# Mutations in a minibinder directed at the ribonuclease P protein component

The target is the ribonuclease P protein component from Psychroflexus.

Target sequence: MAKQTIYKTERLKSRKAIDRLFSQRQFNKAFPLKLQYEITTNTHHQFAVVVPKRLHKHAVDRNKIKRQIREAFRLQKHELQQKVHFNMMFIYTSPQQLQFEQIFKAVKRHISFLNQLKS

Starting binder sequence: QEEEEDEGMTEEERRRRREELIADLTDVYAAWARIAGGSAAAIYDFRRRLRRLSDKELEEKADDLLY

Predicted complex (target, then binder):
Amino acid sequence: MAKQTIYKTERLKSRKAIDRLFSQRQFNKAFPLKLQYEITTNTHHQFAVVVPKRLHKHAVDRNKIKRQIREAFRLQKHELQQKVHFNMMFIYTSPQQLQFEQIFKAVKRHISFLNQLKS
Amino acid sequence: QEEEEDEGMTEEERRRRREELIADLTDVYAAWARIAGGSAAAIYDFRRRLRRLSDKELEEKADDLLY
Repeated sequence: MAKQTIYKTERLKSRKAIDRLFSQRQFNKAFPLKLQYEITTNTHHQFAVVVPKRLHKHAVDRNKIKRQIREAFRLQKHELQQKVHFNMMFIYTSPQQLQFEQIFKAVKRHISFLNQLKS
Repeated sequence: QEEEEDEGMTEEERRRRREELIADLTDVYAAWARIAGGSAAAIYDFRRRLRRLSDKELEEKADDLLY
């Protein structure tokens, strides 16, 4: 019935990809999210979400923010209109727990940015 | 010494700032590595690479990944 693999194919797992994202300086800023990204030859998009511990010390708070970012992306990922697929890392940059609407708008801006890249 | 006066930071403040940046960047990498099944060795190696960066390079990486 429910499939536990919904996020497995969308999970970014490659150490090489992580290293590339950290070194290539390809990013976009839309407060409260920064997006590190790369174009891939994969057959699907992959993403991960990070909330820094120094900004939010309690794991329950970080997990709540992560869920909000994932939900915001899930609701809007169909708006990605590119022929290529991306590896994406969303990083939360606010020391405050912002409302879902603010996170939703930031994801929308990032998707718009990705749609404007060469394609 | 001239460089310290120009920046307005003490050596202690620079060292603290540097340690904070390394900790924050390692935290981001560790969270990512956990999702990807990464090891403690990978996290340690990443932190070692950060420790070799200049203050300028470290600030640039923080701008790219943290802010």

All structures and outcomes below are computed predictions, and none has been tested by experiment.

## A36L

The model predicts greatly improved binding for A36L relative to the starting design. In helix 1 of the binder, Ala36 rests against target Lys13. Leu36 instead lies against target Ala17 and Ile18 and forms a backbone hydrogen bond with Ser14, so the longer side chain probably reaches nonpolar surface that alanine cannot cover. The binder also shifts on the target, bringing its Asp24 against target Pro52. This variant becomes the template, the best design so far, on which further mutations are made.

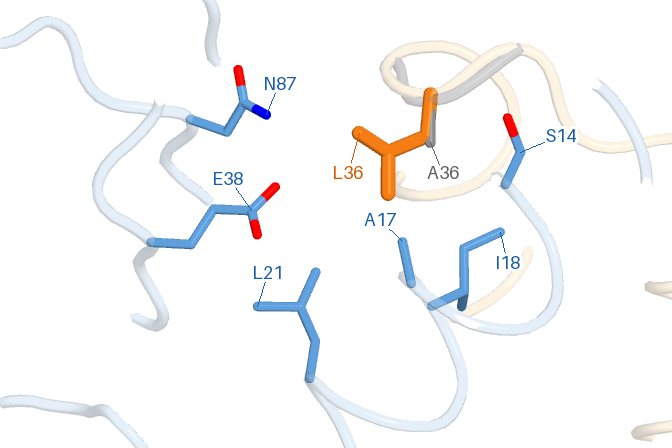
A36L near target Ser14, Ala17 and Ile18, with the old binder laid onto the new pose, the old side chain gray, the new one orange and target residues blue. Dashes in these pictures mark polar contacts in a single prediction; the description keeps to bonds found in a majority of the models.

## A31L and A33T

Applied to the template, A31L and A33T yield a much looser predicted binder. In helix 1, Ala31 contacts target Met89 and Ala33 grazes target Ile18, whereas the variant cannot be placed reliably. Larger side chains may crowd this helix against the target, but neither mutation can be singled out.

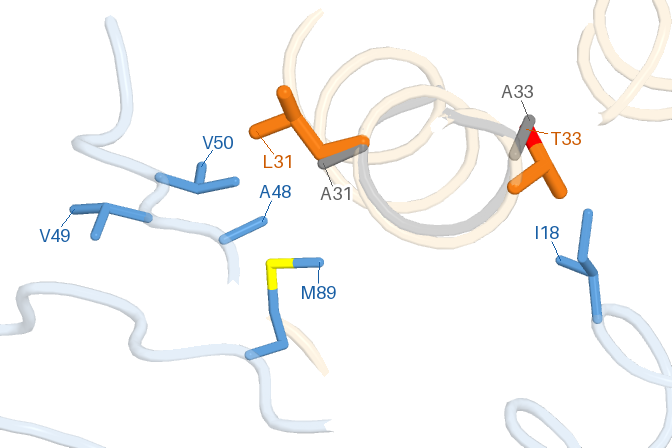
A31L and A33T laid onto the template's pose, near target Ile18, Val50 and Met89.

## E20L and L66Y

The computed change in binding for E20L with L66Y is a large decrease. In helix 1, Leu20 trades the salt bridge between Glu20 and target Lys57 for contact with target Arg54. In helix 3, Leu66 only skims the target, while Tyr66 lies against target Pro52, Arg54 and Leu55. The added packing apparently fails to repay the loss of the charge pair and of contacts elsewhere, including that of binder Leu65 with target Phe22.

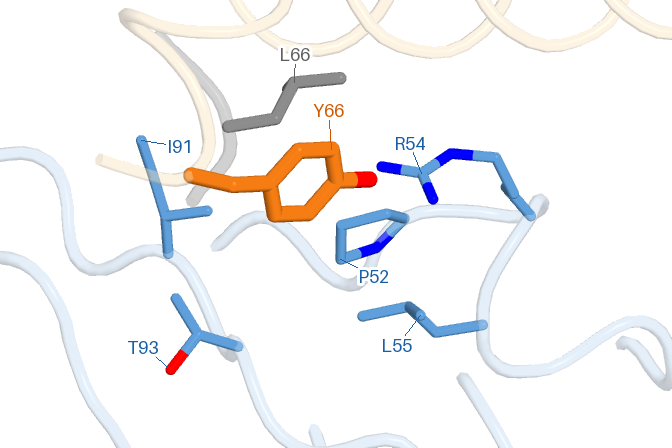
L66Y with target Pro52, Arg54 and Leu55.

## D24Y and L66I

According to the model, D24Y with L66I probably lowers affinity sharply. Binder Asp24, in helix 1, hydrogen-bonds to the backbone of target Lys53 and Arg54, a role well suited to a compact carboxylate. The variant has no dependable binding geometry. Tyrosine is unlikely to grip this loop in the same way, although the mutation of Leu66 may also contribute.

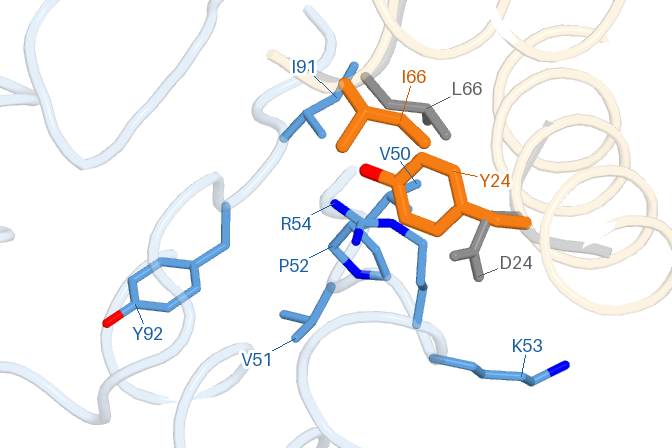
D24Y and L66I laid onto the template's pose, near target Pro52, Lys53, Arg54 and Ile91.

## A33K

On the template, A33K is predicted to disfavor binding strongly. Binder Ala33 makes only slight contact with target Ile18, yet with lysine the model finds no convincing complex. A long, positive side chain may fit poorly beside a target helix that carries Arg15 and Lys16.

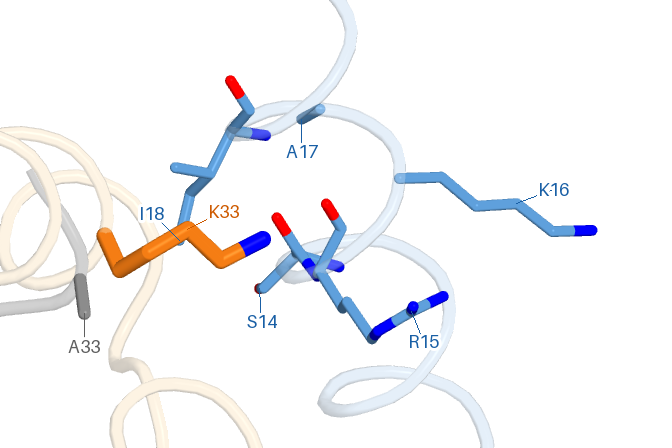
A33K laid onto the template's pose, near target Arg15, Lys16 and Ile18.

## D64S

After D64S, the binder is expected to hold the target far more loosely than the template does. Asp64, in helix 3, forms a salt bridge with target Arg25 and a backbone hydrogen bond with target Lys34. The variant's placement is uncertain. Serine could in principle keep the backbone bond, which points to the missing negative charge as the likelier cause.

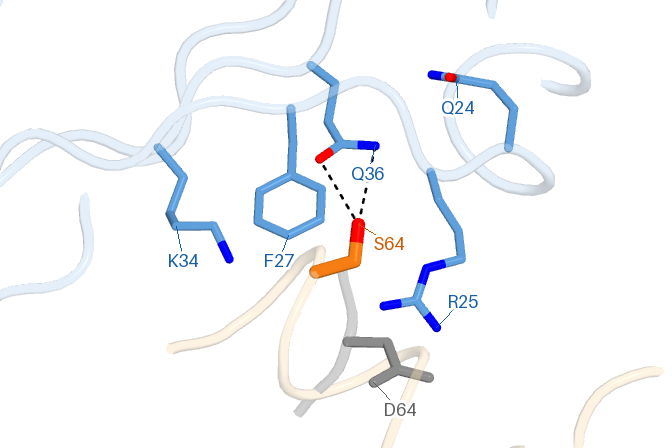
D64S with target Arg25, Phe27 and Lys34.

## L36I

The model predicts severely impaired binding for L36I. Binder Leu36 fits against target Ala17 and Ile18, but its isomer gives no trustworthy arrangement of the two proteins. Isoleucine branches closer to the backbone and is less favorable in a helix, so this site appears to depend on shape as well as hydrophobicity.

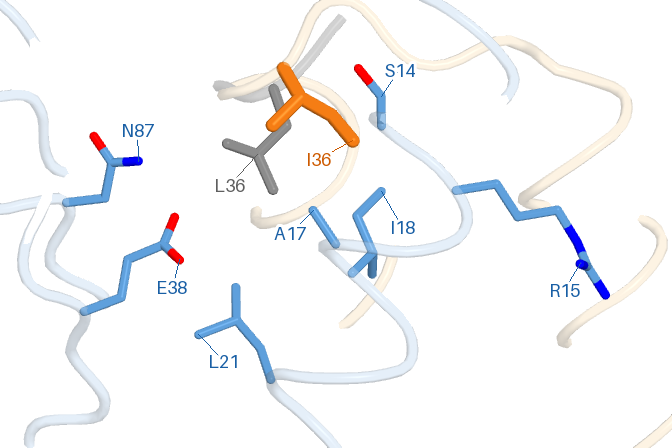
L36I laid onto the template's pose, near target Ala17, Ile18 and Leu21.

## G37Q and D64H

Together, G37Q and D64H yield a much weaker binder in the model. Gly37, in the loop after helix 1, lies at the fringe of target Arg11 and Ser14. Glutamine may restrict that turn, while histidine removes the charge with which binder Asp64 pairs with target Arg25. The variant has no reliable pose, and the two effects cannot be separated.

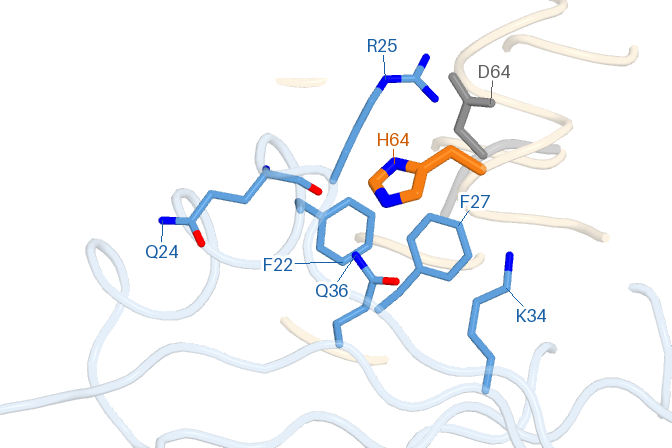
D64H with target Arg25, Phe27 and Lys34.

## L66V

For L66V, the predicted change in binding is a steep decrease. Binder Leu66 only brushes target Lys34, Ile91 and Thr93, yet valine leaves the complex poorly defined. Such light contacts do not explain the result, though valine's low helix propensity could unsettle the end of helix 3.

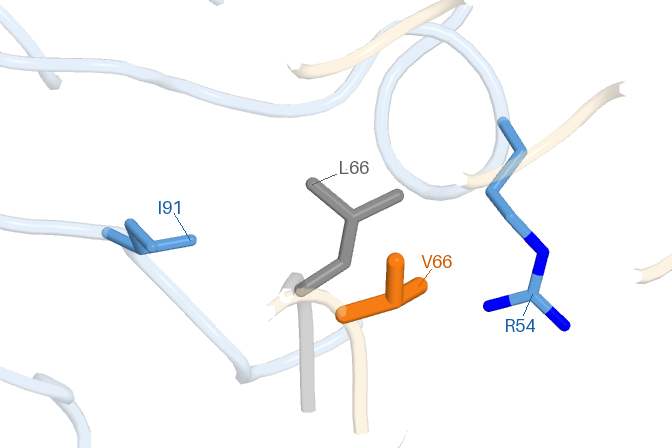
L66V with target Arg54 and Ile91.

## D27Y

By the model's estimate, D27Y probably reduces affinity a great deal. Asp27, in helix 1, forms a salt bridge with target Lys53. Tyr27 instead contacts target Val50 and hydrogen-bonds to target Lys66, while binder Asp24 loses its packing against Lys53. This basic patch seems to be served better by a complementary charge than by an aromatic ring.

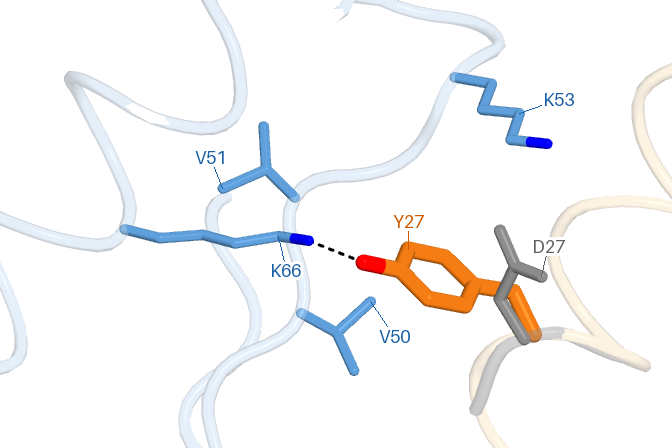
D27Y with target Val50, Lys53 and Lys66.

## A33K and A42L

Introduced into the template, A33K and A42L strongly disfavor modelled binding. Ala42, in helix 2, sits against target Arg15, and binder Ala33 lies near target Ile18. Neither new side chain can be located with confidence at the interface. Since A33K alone already causes a large predicted loss, the variant says little about Leu42.

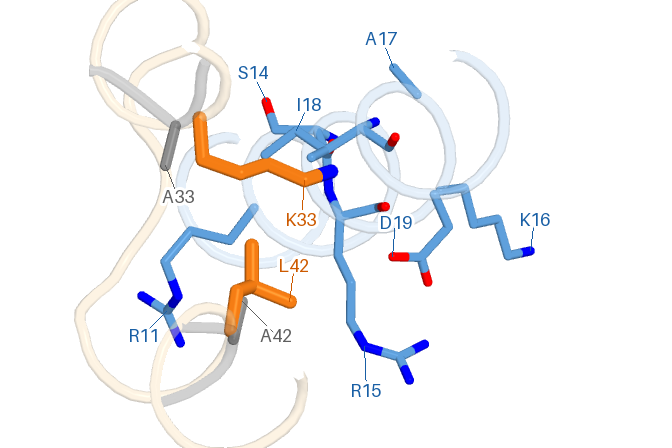
A42L and A33K laid onto the template's pose, near target Arg15, Lys16 and Ile18.

## I35G and R49I

With I35G and R49I, the binder is predicted to grip the target much less tightly than the template does. Ile35, in helix 1, covers target strand residues Gln46, Phe47, Ala48 and Asn87, which glycine leaves largely bare. In helix 2, Ile49 removes the close approach of Arg49 to the like-charged target Arg15, but also its salt bridge with target Asp19. The binder shifts, and either lost interaction could be responsible.

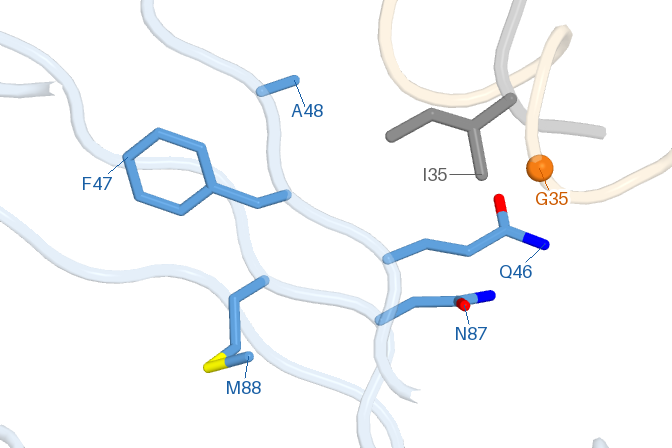
I35G with target Gln46, Phe47, Ala48 and Asn87.

## S39G

The model returns markedly impaired binding for S39G. In the binder's loop, Ser39 hardly reaches target Arg11, and Gly39 is similarly marginal to target Arg15, so the local contacts offer no explanation. Elsewhere, some contacts form and others lapse, including that of binder Ile35 with target Asn87. A more flexible loop is one possible cause.

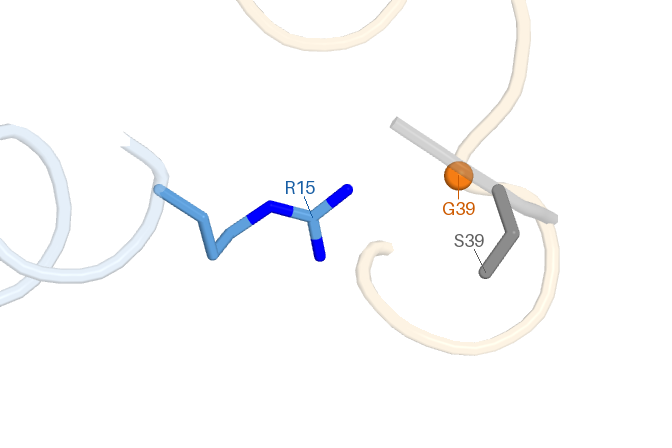
S39G near target Arg15, with the old binder laid onto the new pose.

## G38Q and D64Q

Applied together, G38Q and D64Q are expected to yield a far looser binder. Gly38, in the binder's loop, lightly touches target Ser14 and Ile18, and the variant cannot be positioned with any certainty. Like serine and histidine, glutamine at position 64 lacks the negative charge that complements target Arg25, although replacing the loop glycine may carry its own cost.

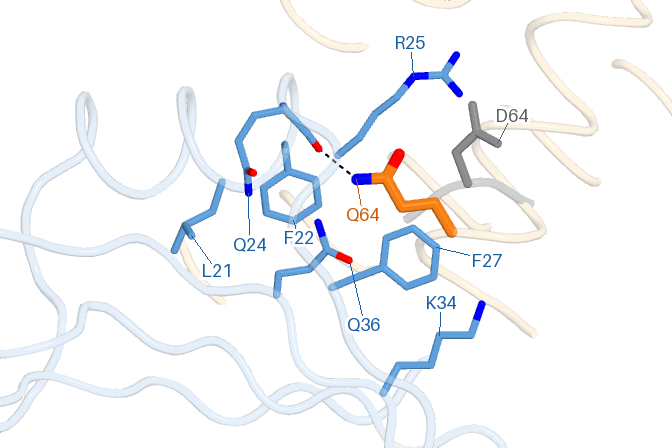
D64Q with target Arg25, Phe27 and Lys34.

## D27W and L66A

The modelled effect of D27W with L66A is a large decrease in binding. Binder Trp27 gives up the salt bridge to target Lys53 and makes only glancing contact with target Arg62 and Lys66. Binder Ala66, like leucine before it, stays peripheral, and binder Trp32 loses its hydrogen bond to target Gln36. The result agrees with D27Y in suggesting a need for the acid, but L66A may share the responsibility.

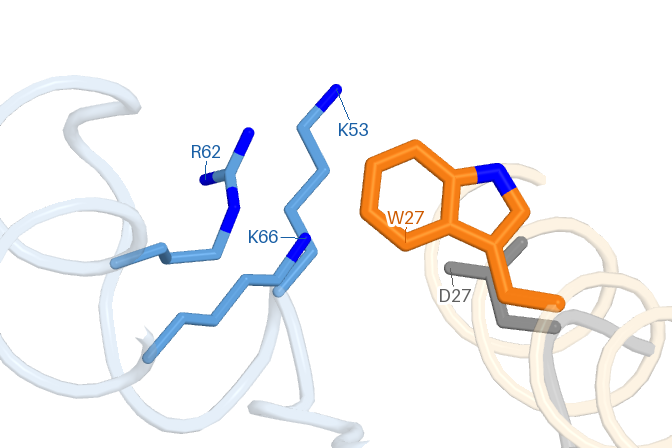
D27W with target Lys53, Arg62 and Lys66.

## A42D and L65I

According to the model, A42D with L65I probably boosts affinity. Binder Asp42 keeps alanine's contact with target Arg15 and places an opposite charge beside it. In helix 3, Ile65 retains leucine's packing against target Phe22 and adds a backbone hydrogen bond with target Lys34, although binder Tyr67 loses its backbone bond to target Lys29. Either mutation could account for the gain, and both join A36L in the template.

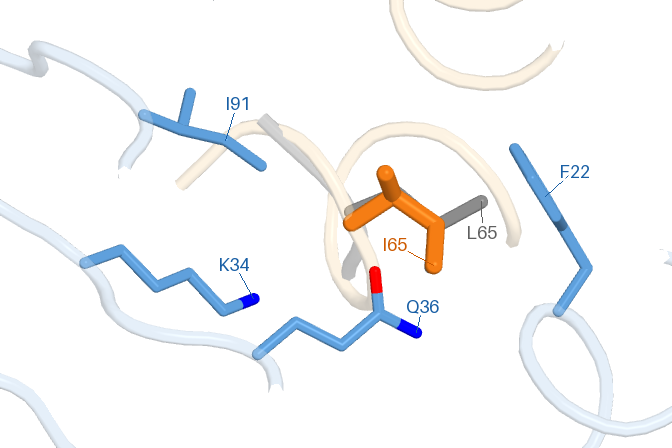
L65I with target Phe22, Lys34, Gln36 and Ile91.

## R49A and L66I

On the updated template, R49A and L66I are computed to disfavor binding heavily. Binder Ala49 has no persistent contact with the target, so the salt bridge to target Asp19 disappears. Binder Leu66 now leans on target Arg54, whereas Ile66 merely grazes target Lys34 and Thr93. The salt bridge between binder Asp27 and target Lys53 is also lost. Any relief of repulsion near target Arg15 seems too small to compensate.

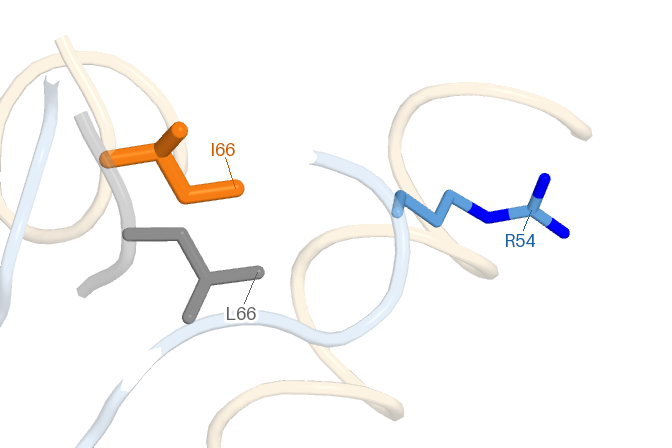
L66I with target Arg54.

## I35M and Y67Q

After I35M and Y67Q, the binder is predicted to hold the target more tightly than the template does. Binder Met35 preserves isoleucine's contacts with target Gln46, Phe47 and Asn87 and adds a backbone hydrogen bond to Gln46, perhaps because an unbranched chain settles more easily against the strand. At the binder's C-terminus, Gln67 gives up tyrosine's contacts with target Arg54, keeps the backbone bond to target Lys34 and regains the one to Lys29. Both mutations are carried forward, with their separate contributions unresolved.

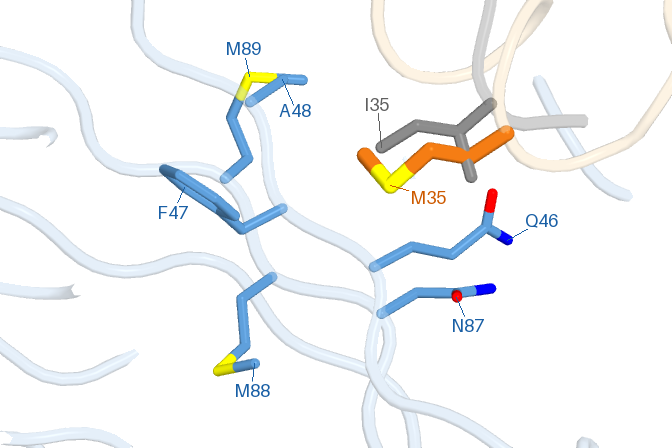
I35M with target Gln46, Phe47 and Asn87.

## I35M, A36L, A42D, L65I and Y67Q combined

The best design overall carries these five mutations and is predicted to bind far better than the starting design, with a confidently modelled interface.

Final binder sequence: QEEEEDEGMTEEERRRRREELIADLTDVYAAWARMLGGSAADIYDFRRRLRRLSDKELEEKADDILQ

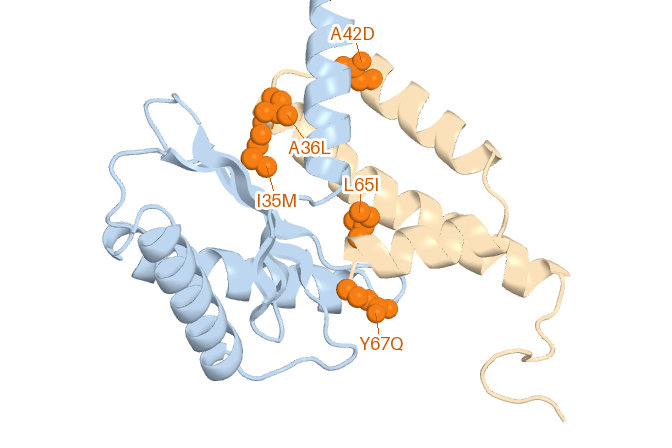
The whole final complex, with the target pale blue, the binder pale orange and the side chains that differ from the start as orange spheres.

The predictions favor a binder with a well-fitted nonpolar face on helix 1. Leucine at position 36, against target Ala17, Ile18 and Leu21, has the clearest support, since both alanine and isoleucine fare much worse. Position 35 appears to suit a substantial hydrophobic side chain, such as methionine, over target Gln46, Phe47 and Asn87. Binder Trp32 lies against target Leu21 and Met89, while binder Val28, Tyr29, Phe46 and Ile65 gather around target Phe22. Of this group only position 65 is varied, so the importance of the others is inferred from structure alone.

Around this core, the predictions favor acidic side chains facing the target's basic surface: binder Glu20 at Lys57, Asp24 at the backbone of Lys53 and Arg54, Asp27 at Lys53 and Asp42 at Arg15. Single mutations support keeping binder Asp27 and Asp64, although the final model shows the latter bonded through the backbone to target Lys34 without its earlier salt bridge. Binder Arg49 offers the reverse pairing with target Asp19, and binder Ile65 and Gln67 extend the backbone bonding at target Lys34.

The predictions argue against exchanging these charges for bulk, placing lysine at binder position 33, or putting β-branched residues in place of Leu36 or Leu66. They also favor leaving the binder's Gly37–Gly38–Ser39 loop intact, even though it makes little contact with the target.